# Fitting a minibinder to ribosomal protein bL9

How does a binder grip a surface that offers mostly charges and amides, with only scattered hydrophobic groups? Water competes for every polar contact, so side chains must match in both chemistry and reach. This site on large ribosomal subunit protein bL9, from Mycoplasma capricolum subsp. capricolum, is largely helical and runs from an acidic patch to a short loop.

Target sequence: MKVIFLKDVPGQGKKNEIKEVSDGYARNYLLPNQLVKIATNNSVKTLKEHLKADQEEKELAKAQTKQIKKTLEELTLHFKLQTNDDKVFGSISSQDIVNQLKDLHRIELDKKKFIRFKNINKIGINYIKVKLDFGIEAIIKVDVKEV

Starting binder, 86 residues: SFRFRPLLESLTPESARRYLREFRREARRVKNPPEARRLRRLFRRFAFLVTLQLGSKKSEEVREILRGLERLDEAFARLERRLENQ

All structures here are computed, and no experiment has checked whether binding moves the way the predictions say.

The binder lays its helix 2 along the site. R38, R41 and R45 face the target's acidic D54 and E57, while F48, L49 and L52 cover the region around target Q67 and I68. The N-terminal loop adds F4 and L8 against target L60 and A63. Every mutation is in the binder, and each mutant is compared with the parent, the best design so far.

## Helix 2 along the target's helical face

Problem: What does F48Q/T51Y do late in helix 2?

Solution: It brings a large predicted gain and becomes the parent. F48 only packs on target I68, whereas Q48 also hydrogen-bonds to target Q64 and the R106 backbone. Y51 keeps threonine's packing on target R106 and adds a hydrogen bond. The pose shifts too: binder E9 pairs with target K66 and R45 engages target L60 and Q64 more fully, while R38 and G55 lose bonds to target H50 and R106. Satisfying polar groups plausibly helps, but neither mutation can claim the credit alone.

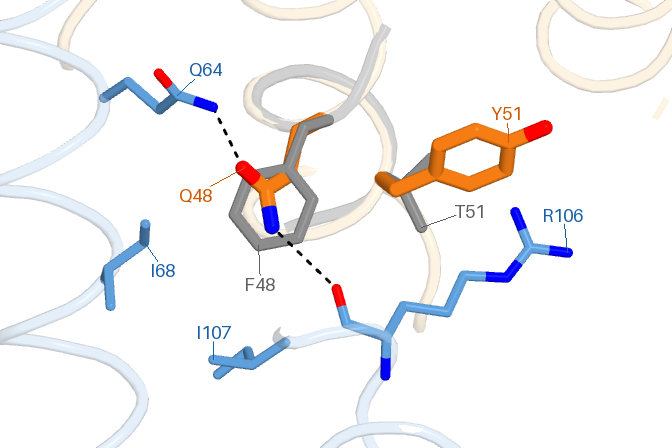
F48Q/T51Y near target Q64, I68 and R106, with the old binder laid onto the new pose, old side chains gray, new ones orange and target residues blue. In every panel, a dashed line is a polar contact in that particular model; the description keeps to bonds found in a majority of the models.

Problem: How does R38F/R45I fare, earlier in that helix?

Solution: It scores far below the parent, with no reliable pose. R38 forms salt bridges with target D54 and E57, and R45 lies across target L60 and A61 to hydrogen-bond with Q64. Hydrophobic replacements can supply neither kind of polar contact, a likely cause.

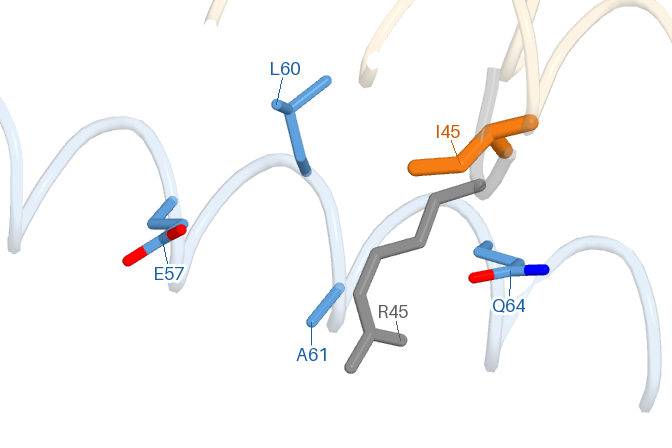
R45I beside target E57, L60, A61 and Q64.

Problem: What follows from R41A/F46N in mid-helix?

Solution: The predicted loss is large, and the binder's placement becomes uncertain. Alanine cannot reproduce R41's salt bridge to target E57. F46 only grazes target L60, so the bridge is the likelier explanation, though F46 might support the binder's fold.

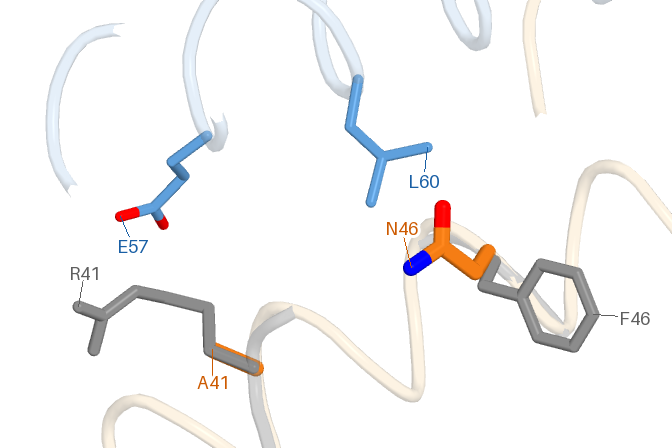
R41A/F46N near target E57 and L60.

## The N-terminal loop and central helix 2

Problem: What about S1P/Q48H, at the N-terminus and in helix 2?

Solution: The mutant scores above the parent and replaces it. H48 reproduces glutamine's bonds to target Q64 and the R106 backbone, and its packing on I68. P1 gives up serine's hydrogen bond to target E56, and Y51 loses its bond to target R106. These contacts do not explain the gain.

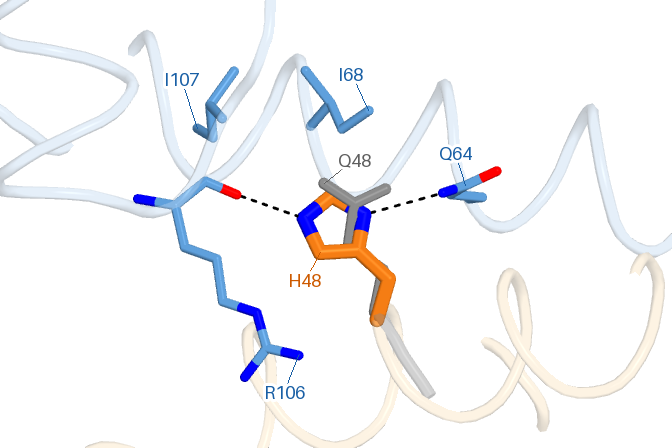
Q48H among target Q64, I68, R106 and I107.

Problem: How does R45T/L49E, on successive helical turns, compare?

Solution: A large predicted loss follows, without a dependable pose. Threonine lacks the reach that lets R45 span target L60, A61 and Q64. Glutamate puts a charge where L49 packs on target A63 and Q67, where shedding water is probably costly.

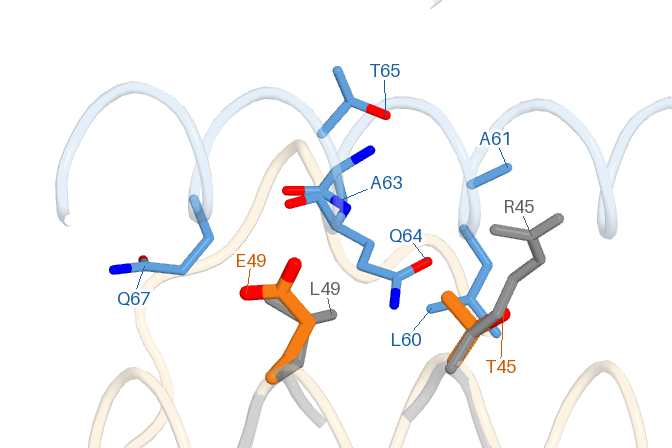
R45T/L49E facing target L60, A61, A63, Q64 and Q67.

Problem: Does R3P/L42V, in the loop and helix 2, change anything?

Solution: It scores level with the parent, which stays. Proline drops R3's faint contact with target E56. Valine still packs on target E57 but falls short of L60, suggesting that leucine's extra length is dispensable.

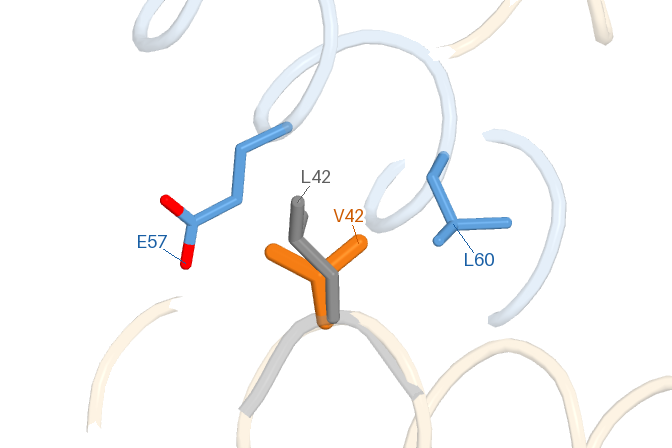
L42V beside target E57 and L60.

Problem: Where does R38F/R45D in helix 2 land?

Solution: Far below the parent, with no trustworthy pose. Phenylalanine cannot keep R38's salt bridge to target E57 or its bond to the A53 backbone. Aspartate shortens position 45 and brings negative charge near an acidic surface, which probably compounds the damage.

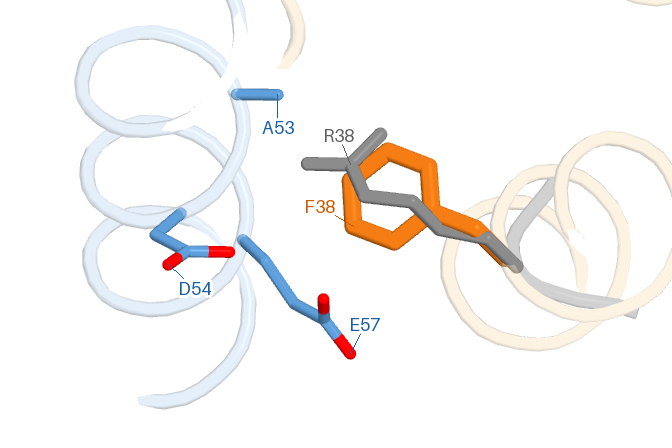
R38F near target A53, D54 and E57.

Problem: What happens when P1S/L42V restores the original N-terminus and shortens a helix residue?

Solution: The prediction is essentially unchanged, and the parent is kept. Serine, like proline, merely brushes target K52 and E56, and V42 again reaches only target E57. Proline therefore looks inessential at position 1.

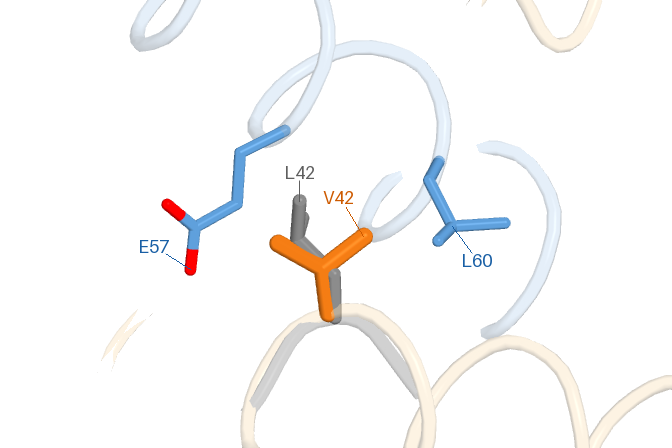
L42V with target E57 and L60.

## The flanks of the binding face

Problem: How does R38L/L52T, at opposite ends of the helix 2 face, perform?

Solution: It gives a large predicted loss and no settled pose. Leucine leaves target E57 without R38's charge, while threonine is smaller and more polar than L52, which packs on target Q67 and I68. Either change could be responsible.

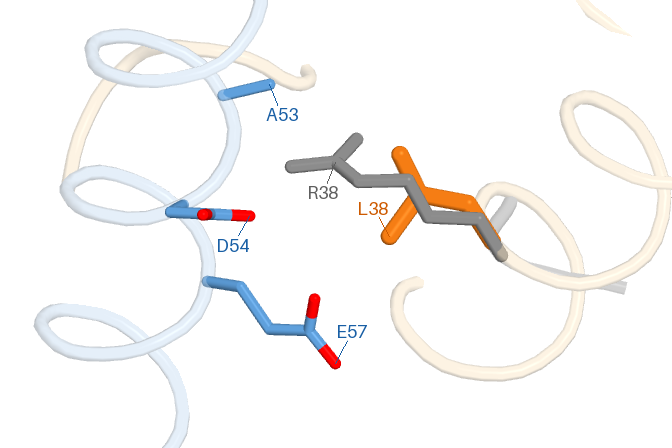
R38L near target A53, D54 and E57.

Problem: What is the effect of R3A/E9T in the N-terminal loop?

Solution: The mutant scores far below the parent and cannot be placed reliably. R3 hardly meets target E56, and proline is tolerated there. That points tentatively to position 9, where threonine cannot keep the salt bridge to target K66, although the loop's shape could also be affected.

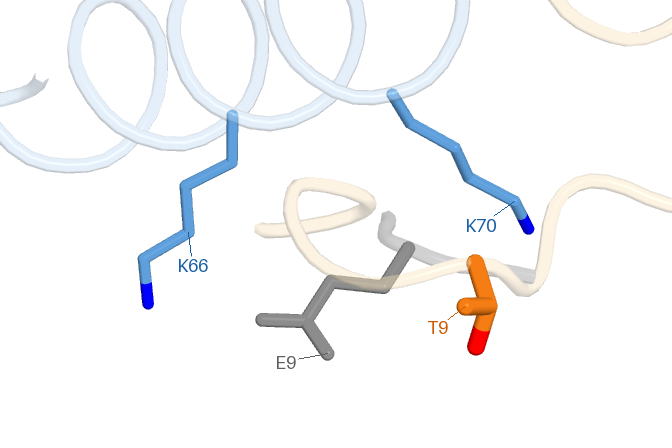
E9T near target K66 and K70.

Problem: And L8V/Y51T, in the loop and helix 2?

Solution: The result is a large predicted loss, with the pose left in doubt. L8 rests on target L60 and A63, and Y51 on target R106. Both replacements are shorter, so reduced packing is a reasonable inference.

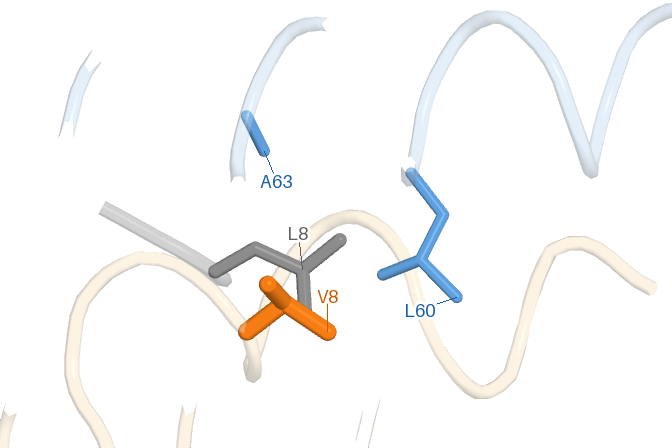
L8V opposite target L60 and A63.

Problem: How does R38I/Y51F in helix 2 measure up?

Solution: It falls far below the parent and has no convincing pose. Phenylalanine retains the ring that lies on target R106, whereas isoleucine cannot make R38's polar contacts with target A53 and E57. Position 38 is the stronger suspect, though it is not isolated.

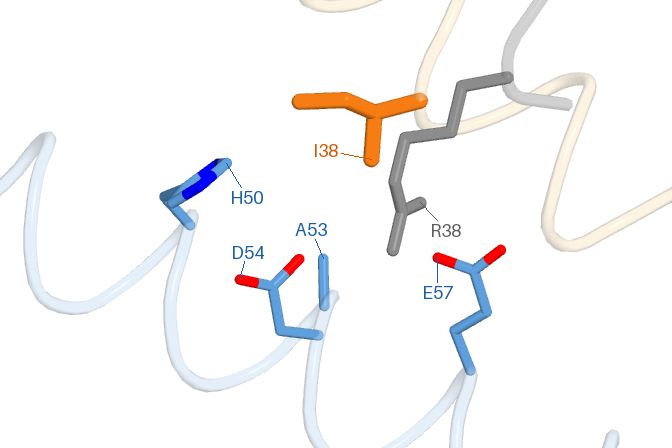
R38I near target H50, A53, D54 and E57.

## The end of helix 2 and the target's loop

Problem: What does L49I/G55R do toward the end of helix 2?

Solution: It yields a predicted gain and is carried forward. I49 keeps leucine's packing on target A63 and Q67 and adds Q64. Glycine makes no steady contact, but R55 hydrogen-bonds to the target H105 backbone. Both may help. Binder E9's bridge to target K66 disappears, so that pairing is not indispensable.

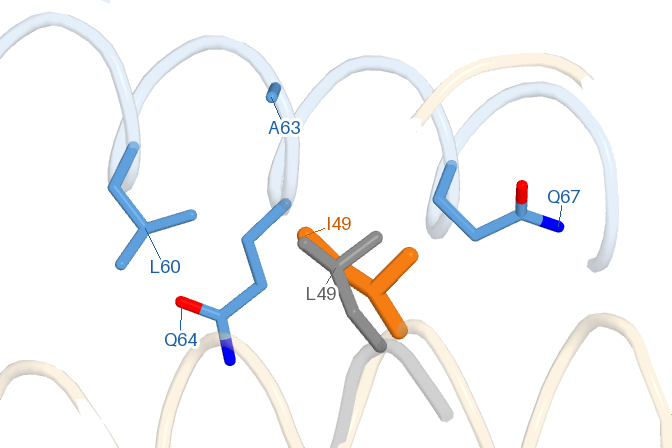
L49I against target L60, A63, Q64 and Q67.

Problem: How does R38K/L52V, two conservative helix substitutions, turn out?

Solution: It scores far below the parent, and no firm pose emerges. Lysine keeps the charge but lacks the forked guanidinium with which R38 engages target A53, D54 and E57. Valine has less reach than L52, which touches target Q67, I68 and I107. Geometry may matter at either position.

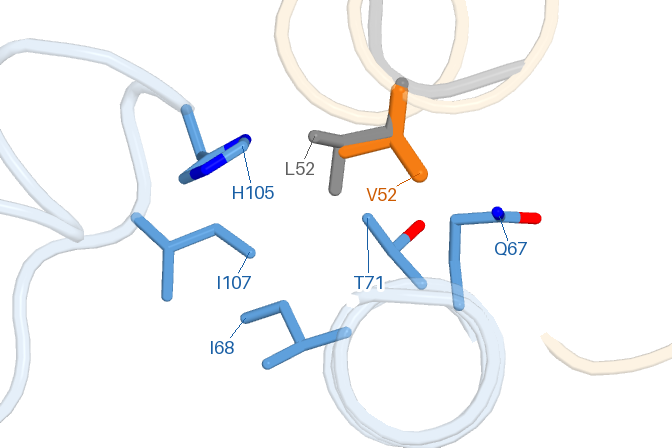
L52V near target Q67, I68, T71 and I107.

Problem: What comes of L52H/R55Q at the helix end?

Solution: A predicted loss. H52 still touches target Q67 and I107 but trades I68 for T71, and Q55 loses arginine's bond to the target H105 backbone. A polar ring probably suits this partly hydrophobic patch less well than leucine.

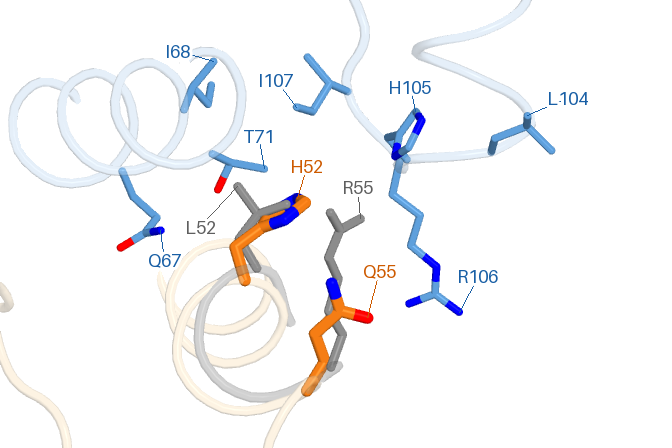
L52H/R55Q near target Q67, I68, T71, H105 and I107.

Problem: How do the neighboring helix mutations Y51I/L52H fare?

Solution: The predicted loss is large. Unlike tyrosine, I51 makes no steady contact with target R106, and H52 retains only target Q67, losing I68 and I107. Binder H48 also loses its hydrogen bonds and Q53 its packing on target Q67, suggesting that this whole end loosens.

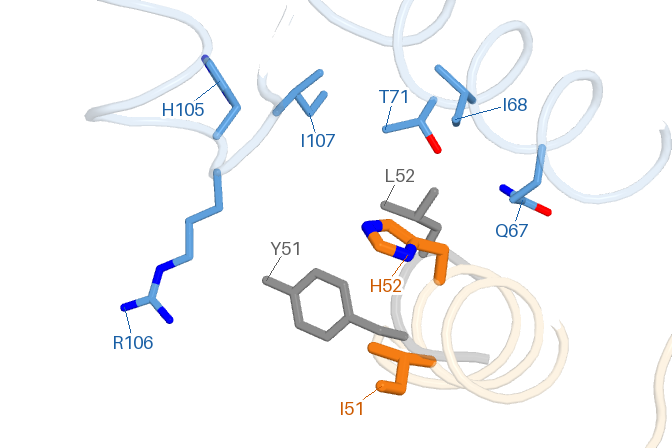
Y51I/L52H near target Q67, I68, R106 and I107.

## Positions in and around the helix 2 face

Problem: Does P34E/L42V, early in helix 2, matter?

Solution: It ties with the parent and is not adopted. Neither residue at 34 holds a target contact, and here V42 packs on both target E57 and L60, as leucine does.

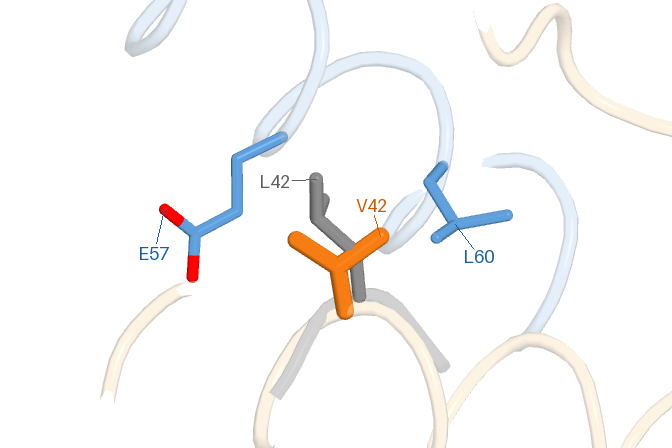
L42V next to target E57 and L60.

Problem: What about H48Q/S59T, in helix 2 and the following loop?

Solution: No clear change is predicted, so the parent stands. Glutamine matches histidine's contacts with target Q64, I68 and R106, while neither serine nor threonine at 59 engages the target. The two polar options at 48 look interchangeable.

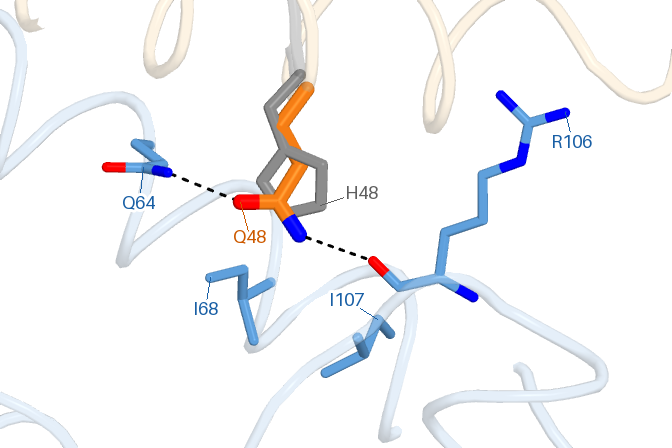
H48Q among target Q64, I68, R106 and I107.

Problem: How does F2Y/R55Y, at the N-terminus and the helix end, compare?

Solution: It scores about even, leaving the parent in place. Y2 loses phenylalanine's glancing contact with target E56. Y55 replaces arginine's backbone bond by packing on and hydrogen-bonding to target H105, so positive charge seems unnecessary there.

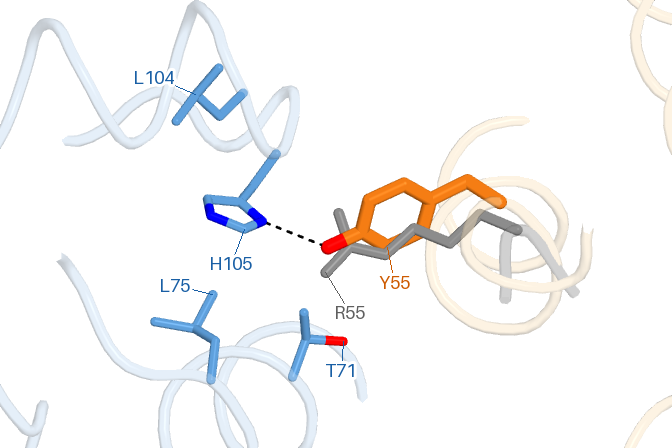
R55Y near target T71, L75, L104 and H105.

## What the target wants

The best design carries S1P/F48H/L49I/T51Y/G55R. It scores far above the start, and its interface is predicted with confidence.

Final binder: PFRFRPLLESLTPESARRYLREFRREARRVKNPPEARRLRRLFRRFAHIVYLQLRSKKSEEVREILRGLERLDEAFARLERRLENQ

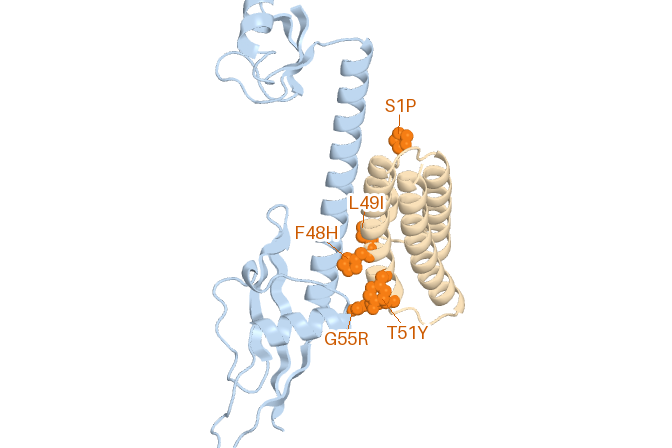
The final complex, with the target pale blue, the binder pale orange and side chains that differ from the start as orange spheres.

The predictions favor arginines at binder positions 38 and 41, against the target's D54/E57 patch, and at 45, stretching across target L60 and A61 to Q64. Every mutant that replaces one has a large predicted loss, though always alongside a second mutation.

Farther along, they favor histidine or glutamine at 48 to link target Q64 with the R106 backbone, isoleucine or leucine at 49, tyrosine at 51 against target R106, and leucine at 52 against target I68 and I107. Arginine or tyrosine at 55 can reach target H105. Binder F4 covers target L60, and position 42 accepts leucine or valine.

The changes to avoid, by these predictions, are replacing the three arginines, putting acids at 45 or 49, and shrinking the side chains at 51 or 52 or making 52 polar. Positions 8 and 9 deserve caution, while 1, 2, 34 and 59 appear to leave room for variation.